# Nanobody variants against RusA

The target is the crossover junction endodeoxyribonuclease RusA from Gammaproteobacteria.

Target sequence: MYRLVLPFPPSNNTYYRHVDNKVVLSKKGRLYKADVAKVLESYGYARLMIDKPVICRLELYRPDKKKKWDSDNYFKGVYDSLSHAGFWVDDHLVVESQARKMEPDGLGRVVVNVDYDMGNTF

Starting nanobody, numbered sequentially along the chain: QVQLQESGGGLVQAGGSLRLSCAASGSSGIIDYMGWYRQAPGKQREFVAISLAELLTQAGSVKGRFTISRDNAKNTVYLQMNSLEPEDTAVYYCNVDDQVGSYWGQGTQVTVSA

The predicted pose of the binder on its target:
Amino acid sequence: MYRLVLPFPPSNNTYYRHVDNKVVLSKKGRLYKADVAKVLESYGYARLMIDKPVICRLELYRPDKKKKWDSDNYFKGVYDSLSHAGFWVDDHLVVESQARKMEPDGLGRVVVNVDYDMGNTF
Amino acid sequence: QVQLQESGGGLVQAGGSLRLSCAASGSSGIIDYMGWYRQAPGKQREFVAISLAELLTQAGSVKGRFTISRDNAKNTVYLQMNSLEPEDTAVYYCNVDDQVGSYWGQGTQVTVSA
């Protein structure tokens, strides 16, 4: 079981942007990816390289009081950043994803909970 | 089990300063998230300042007046509060996360008189 506190991610549509015929990492996406790498170094999880199936649960604390938003729009930025930081080998290992809207308290963040998926072995 | 020891609160005149401290002990993991929230009477608890690894973030209402710092060798976080205003009157809570859970201090009262 792993627990991480990360900065609040850009939405999937903000993490990437379209330039001509390409989908590329946005400026916000590059900054987020760099911040996540710093945090994982501090946790000691850089280059952990999890290589087994996992369940990933996000607890999303918005930095604002926006009421209408889609909780499932934040997985790609988090997962790509964790892959880049060396937390897991590849995010295809995530066999179940959950996102929960949390009561805002003024600090935008995501709490990431990762467990090994024991259900596929039973 | 993490234990938090808060200190440094009290009564101060407007324009004055206080320094809060919070020492964490008993963690089974790395303490990388340490910071401060506050709750004024009749209001929700609100974010004040946090240290997440080397990333420092402060609420807009206290930016430039409050400074967060930490001593990693002692697992201690400090909040230097300058230019205090009556609107800063609240109970200030230390919050710590250690890869296992989130922990809260008992709170310390800060009262700023006009």
């Amino acid at each position: 079981m792993y627990r991480l506190v990360l900065p609040f991610p850009p939405s999937n549509n903000t993490y990437y942007r379209h330039v001509d015929n390409k989908v590329v990492l946005s400026k916000k996406g590059r900054l987020y990816k760099a911040d996540v790498a710093k945090v994982l170094e501090s946790y000691g999880y850089a280059r952990l390289m999890i290589d087994k199936p996992v369940i990933c649960r996000l607890e999303l604390y918005r930095p604002d009081k926006k009421k209408k938003w889609d909780s499932d729009n934040y997985f790609k930025g988090v997962y790509d950043s964790l892959s880049h930081a060396g937390f897991w080998v590849d995010d295809h290992l995530v066999v179940e994803s959950q996102a929960r809207k949390m009561e805002p308290d003024g600090l935008g963040r995501v709490v990431v909970n990762v467990d090994y998926d024991m259900g596929n072995t039973f | 089990q993490v234990q938090l020891q808060e200190s440094g609160g009290g009564l101060v005149q407007a324009g004055g300063s206080l320094r809060l401290s919070c020492a964490a002990s008993g963690s089974s993991g790395i303490i990388d998230y340490m910071g401060w929230y506050r709750q004024a009477p009749g209001k929700q608890r609100e974010f004040v300042a946090i240290s997440l690894a080397e990333l420092l973030t402060q609420a807009g209402s206290v930016k430039g007046r409050f400074t967060i710092s930490r001593d990693n060798a002692k697992n201690t976080v400090y909040l230097q509060m300058n230019s205090l205003e009556p609107e800063d009157t609240a109970v200030y809570y230390c919050n710590v996360d250690d890869q296992v859970g989130s922990y809260w201090g008992q709170g310390t009262q800060v009262t700023v008189s006009a």

All structures and binding effects described here come from computational prediction, with no laboratory measurement behind them.

## 1. I30T/G101N

The I30T/G101N variant will presumably bind more weakly than the starting design, which remains the incumbent. I30 in CDR1 only grazes target S42 and Y43, and G101 in CDR3 grazes target R3. Both become polar and the variant has no reliable pose, a result such marginal contacts do not explain.

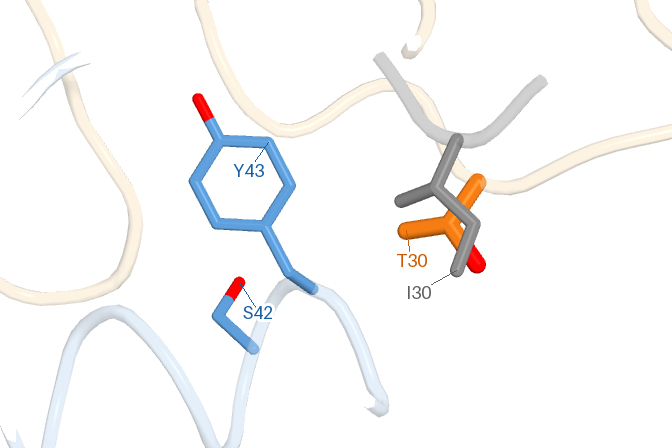
I30T beside target S42 and Y43, with the old side chain gray, the new one orange and target residues blue. In every panel, a dashed line is a polar contact in that particular model; only those that persist from model to model count as bonds in the text.

## 2. A53L/Q99R

Relative to the incumbent, A53L/Q99R weakens the predicted association. Q99 in CDR3 hydrogen-bonds to target Y45 and the backbone of Y43, while A53 in CDR2 brushes target V39 and S42. Larger side chains may fit poorly at either site, and no dependable pose emerges.

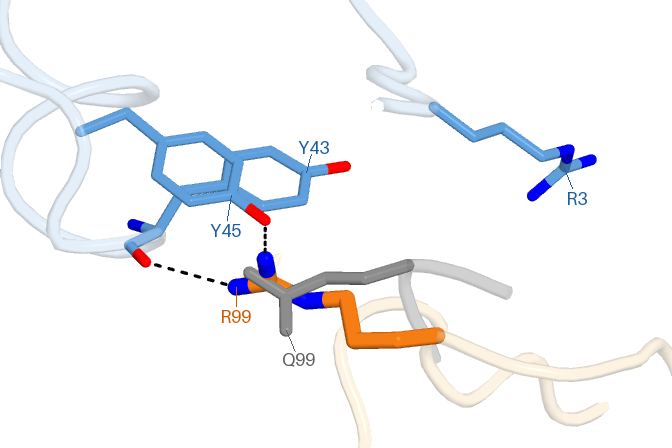
Q99R with target R3, Y43 and Y45.

## 3. T57V/S102N

Should T57V/S102N be made, recognition of the target is expected to improve. In CDR2, T57 skims target L107, whereas V57, with a methyl replacing the hydroxyl, packs against it. CDR3 position 102 stays in faint contact with target R3, and binder Y33 gains packing on target R109. The nonpolar contact could help, but neither substitution is isolated. Both enter the incumbent.

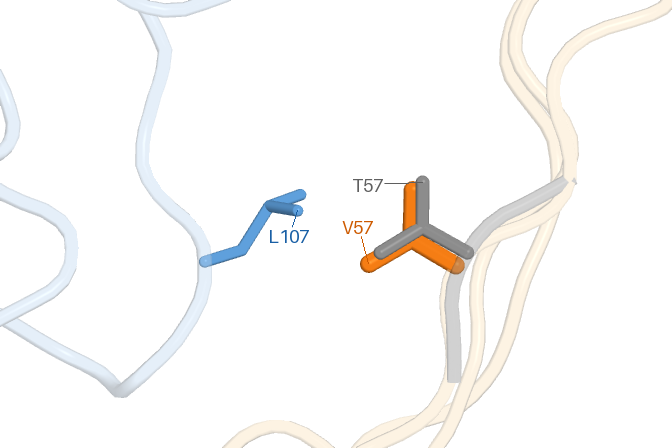
T57V beside target L107.

## 4. I31V/L52F

When I31V/L52F is introduced, modelled binding declines sharply. I31 in CDR1 has no stable target contact, but L52 in CDR2 nestles against target V5, L6, P7 and V39. The variant cannot be placed with confidence, perhaps because a rigid ring fits this hydrophobic patch poorly.

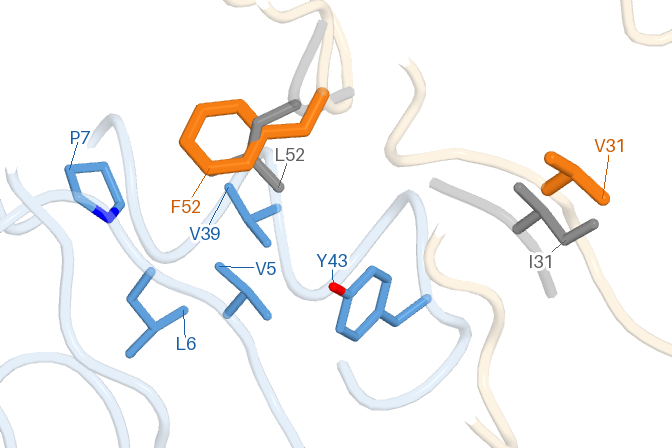
I31V/L52F with target V5, L6, P7, V39 and Y43.

## 5. L52S/N102S

For predicted binding, L52S/N102S is very harmful. N102S restores the starting residue at the fringe near target R3. Serine at 52 is small and polar, and probably cannot cover the patch around target V5 and V39 as leucine does. No convincing pose remains.

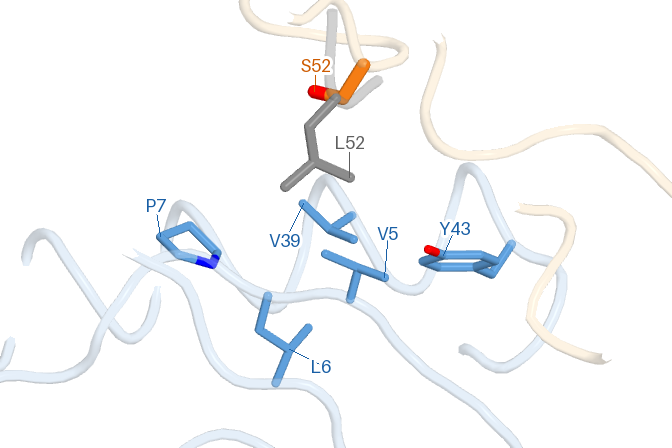
L52S overlaid on the earlier design's pose, with target V5, L6, P7, V39 and Y43.

## 6. Y33T/L55F

Carrying Y33T/L55F, the binder is expected to attach far less firmly. Y33 in CDR1 spans target V5, L107 and R109, a reach threonine is unlikely to match. L55 in CDR2 rests on target D35, where phenylalanine adds bulk. With the pose uncertain, either could be responsible.

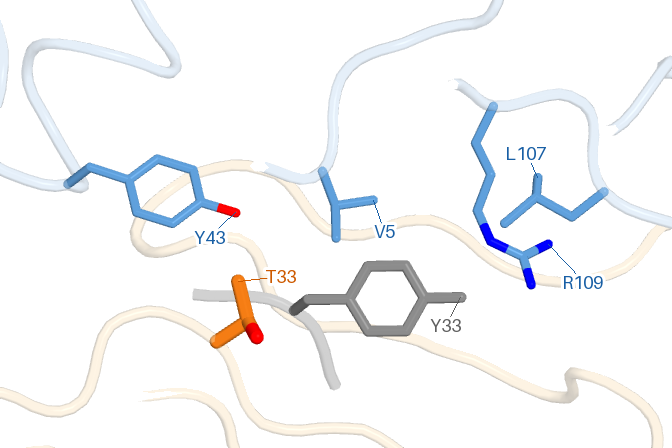
Y33T with target V5, Y43, L107 and R109.

## 7. L52I/Q99S

The L52I/Q99S variant will presumably bind much more weakly than the incumbent, and it has no reliable pose. Isoleucine keeps the hydrophobic character facing target V5 and V39 but branches nearer the backbone. Serine may be too short to replace Q99, which packs on target Y43 and Y45 and hydrogen-bonds to the Y43 backbone.

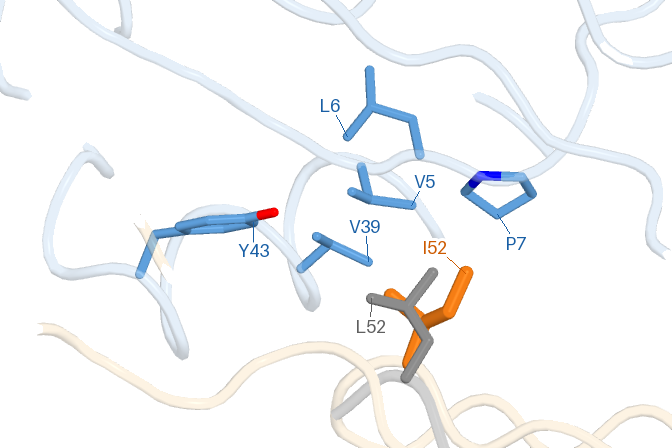
L52I with target V5, L6, P7, V39 and Y43.

## 8. A53V/L55M

Relative to the incumbent, A53V/L55M greatly weakens the computed association. A53 now sits against target V39, and L55 against target D35. A branched valine might crowd that helix, or a flexible methionine might settle less well, but there is no trustworthy pose to decide between them.

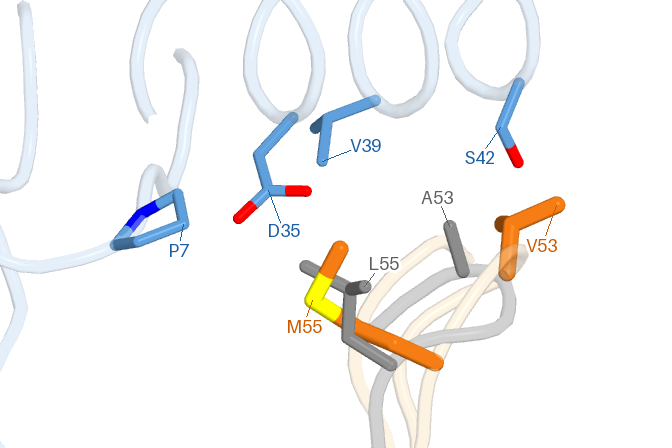
A53V/L55M overlaid on the earlier design's pose, with target P7, D35, V39 and S42.

## 9. L52R/N102L

Should L52R/N102L be made, predicted recognition deteriorates severely, leaving no credible pose. N102 has little contact with target R3 to lose. The likelier cause is arginine at 52, which would bring a charge to the nonpolar target residues V5, L6, P7 and V39.

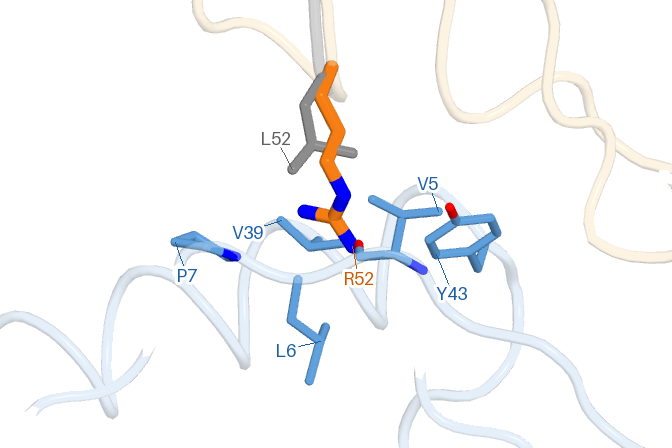
L52R overlaid on the earlier design's pose, with target V5, L6, P7, V39 and Y43.

## 10. D32N/L52I

When D32N/L52I is introduced, modelled binding improves. N32 in CDR1 sheds aspartate's charge while keeping the hydrogen bond to target S42 and the packing on S42 and Y43. I52 holds target V5 and V39 but leaves L6 and P7, and binder L55 picks up P7. Binder Q99 loses its bond to the target Y43 backbone and its packing on Y45.

The contacts do not clearly explain the gain. Since L52I also appears in variant 7, its partner substitution seems to matter. Both substitutions join the incumbent.

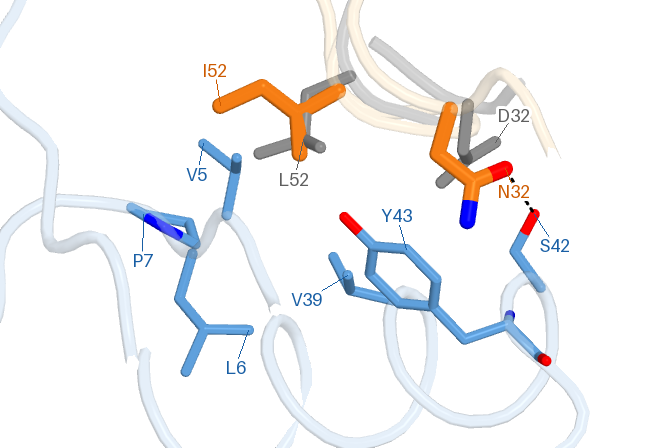
D32N/L52I with target V5, L6, P7, V39, S42 and Y43.

## 11. E54D/L55R

For computed binding, E54D/L55R is highly detrimental. E54 in CDR2 forms a salt bridge with target K38, and L55 packs on target P7, D35 and V39. Neither replacement keeps a stable contact, possibly because aspartate is too short and arginine too polar. Binder N32 also loses packing on target S42, and binder Y33 on L107 and R109.

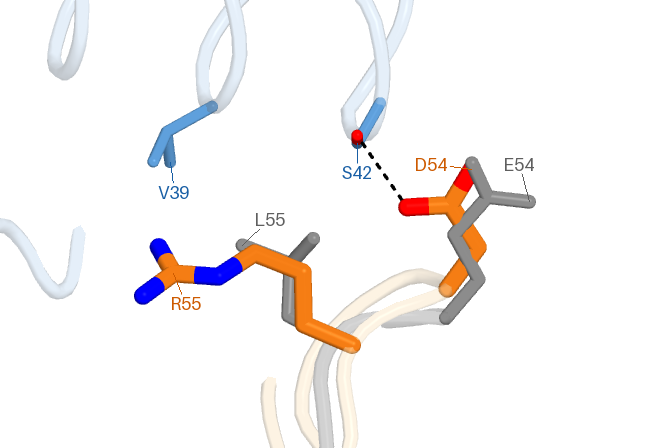
E54D/L55R with the old binder overlaid on the new pose, beside target V39 and S42.

## 12. I31V/V57S

Carrying I31V/V57S, the binder is predicted to attach more firmly, and this becomes the incumbent. Position 31 has no lasting contact before or after. S57 only brushes target L107, where valine packs, and binder I30 loses its packing on target Y43. These losses leave the gain unexplained, but suggest that position 57 need not be hydrophobic.

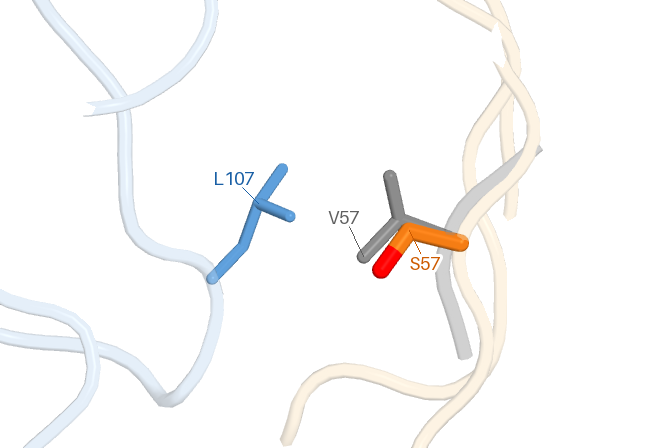
V57S beside target L107.

## 13. I52F/Q99R

The I52F/Q99R variant will presumably bind far more weakly than the incumbent. R99 still lies against target Y43, but F52 keeps only V5 and loses V39. Binder A53 also leaves V39, and binder Y33 loses its hydrogen bond and packing with target R109. The ring may be displacing its neighbors, though arginine could contribute.

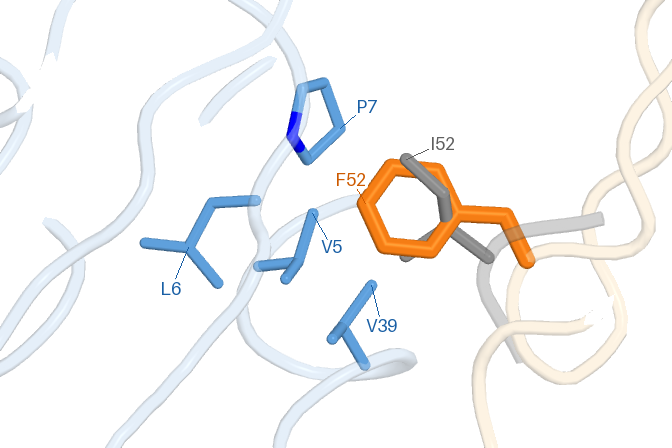
I52F with target V5, L6, P7 and V39.

## 14. A53L/Q99R

Relative to the present incumbent, A53L/Q99R, the pair from variant 2, markedly weakens the predicted association. A53 packs on target V39 and Q99 on target Y43. The pose is again unresolved, consistent with crowding at the helix or an unwelcome charge at 99.

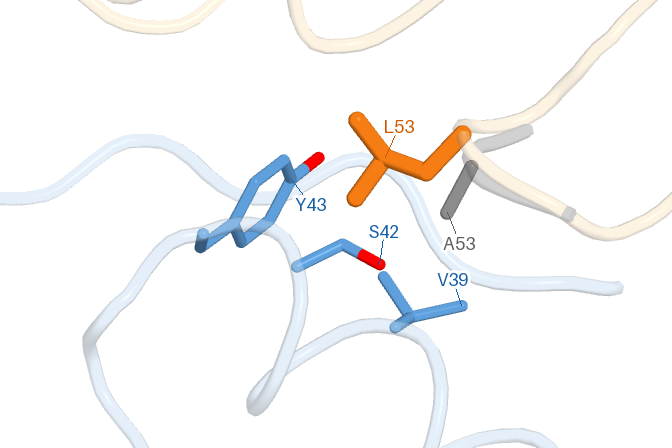
A53L with target V39, S42 and Y43.

## 15. Y33R/I52F

Should Y33R/I52F be made, recognition is expected to deteriorate greatly. Y33 packs on target V5, L107 and R109 and hydrogen-bonds to R109, which an arginine might instead repel. I52F also alters the neighboring contact with target V5 and V39. No reliable pose is found.

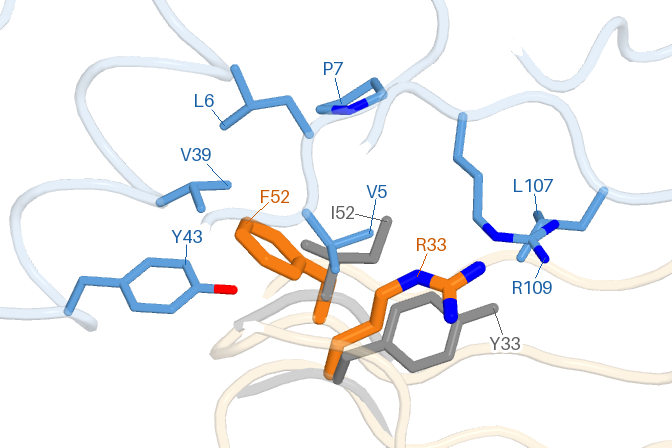
Y33R/I52F overlaid on the earlier design's pose, with target V5, V39, L107 and R109 among the residues drawn.

## 16. N32A/I52F

When N32A/I52F is introduced, modelled binding falls steeply. Alanine keeps contact with target Y43 but has no amide to bond with S42. F52 retains target V5 and trades V39 for L6. Binder Y33 loses target R109, and framework Y37 loses its hydrogen bond to target D105, suggesting that the disturbance spreads across the interface.

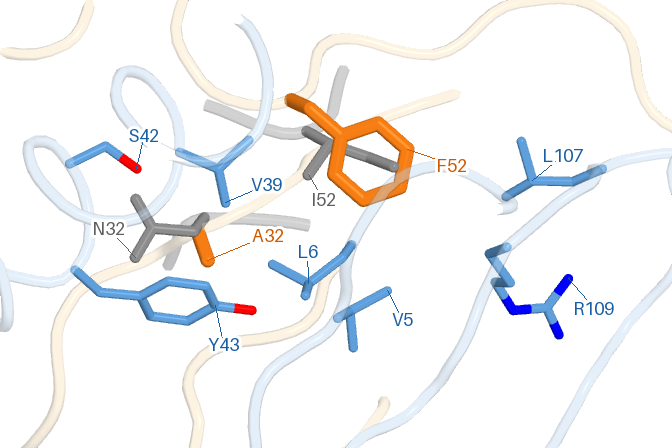
N32A/I52F with target V5, L6, V39, S42, Y43, L107 and R109.

## 17. Y33R/Q99R

For predicted binding, Y33R/Q99R is very damaging. It replaces the ring lying on target V5, L107 and R109 and the glutamine on target Y43. Added positive charge near target R3 and R109 may be why no dependable pose forms.

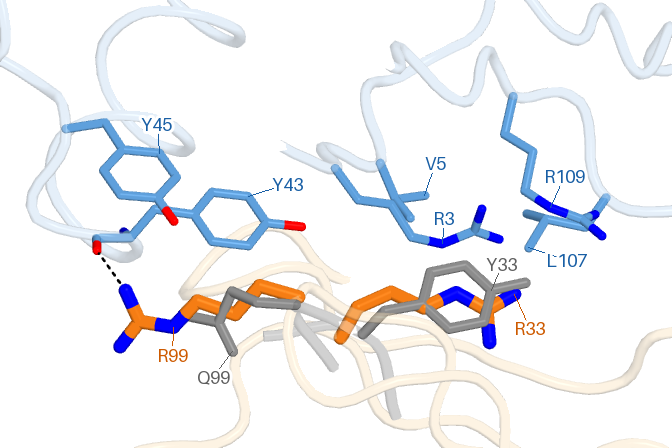
Y33R/Q99R with target R3, V5, Y43, Y45, L107 and R109.

## 18. G29S/I52F

Carrying G29S/I52F, the binder is expected to attach much less firmly. CDR1 position 29 makes no stable contact as either residue. F52 adds target L6 and P7 to V5 and V39, and binder I30 regains target Y43. However, binder N32 loses its bond and packing with target S42, and binder Y33 its bond to R109. Broader packing apparently fails to compensate.

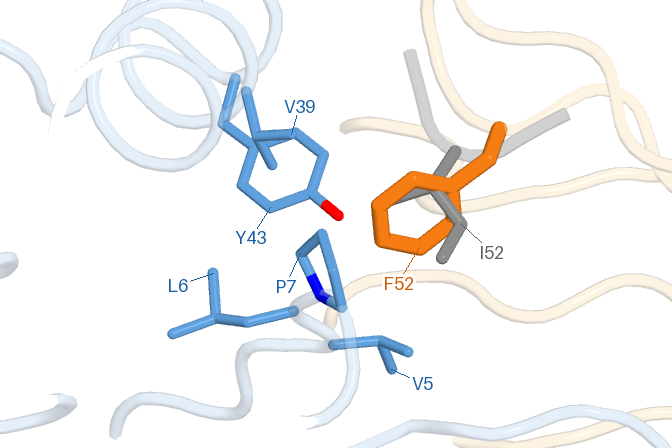
I52F with target V5, L6, P7, V39 and Y43.

## 19. G29S/A53L

The G29S/A53L variant will presumably bind much more weakly than the incumbent, and its pose is uncertain. Leucine may overfill the space where A53 meets target V39. G29 has no steady contact, but replacing it could restrict the CDR1 backbone.

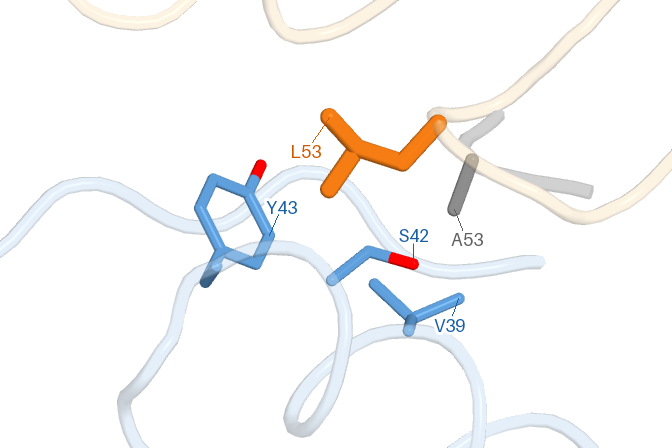
A53L with target V39, S42 and Y43.

## The best design

Variant 12 is the best overall, differing from the start by I31V/D32N/L52I/T57S/S102N. Its predicted binding is far better than the starting design's, and its modelled interface is moderately confident.

Final sequence: QVQLQESGGGLVQAGGSLRLSCAASGSSGIVNYMGWYRQAPGKQREFVAISIAELLSQAGSVKGRFTISRDNAKNTVYLQMNSLEPEDTAVYYCNVDDQVGNYWGQGTQVTVSA

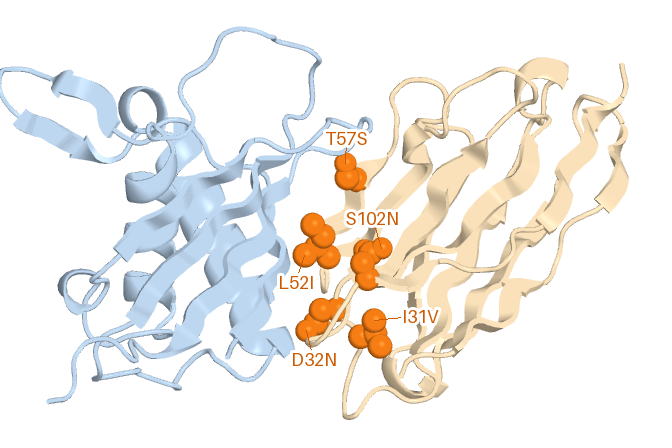
The final complex, with the target pale blue, the binder pale orange and side chains that differ from the start as orange spheres.

## What the target wants

The predictions favor a close-fitting hydrophobic center: an aliphatic side chain such as isoleucine at binder position 52 on target V5 and V39, a small alanine at 53 on V39, and leucine at 55 on P7, D35 and V39. Beside it, they favor tyrosine at 33, covering target V5 and L107 and hydrogen-bonding to R109.

Around this center, the favored binder has N32 bonding to target S42, E54 reaching K38 and Q99 resting on Y43. Other binder contacts are present but never varied: D97 forms a salt bridge with target R3, I50 packs on L107, and framework Y37 and F47 hydrogen-bond to D105, the latter backbone to backbone.

The predictions disfavor phenylalanine or serine at 52, larger residues at 53, and arginine at 33, 52, 55 or 99. Every substitution comes paired with another, so these preferences are inferences, best supported where they recur, as with F52, L53 and R99.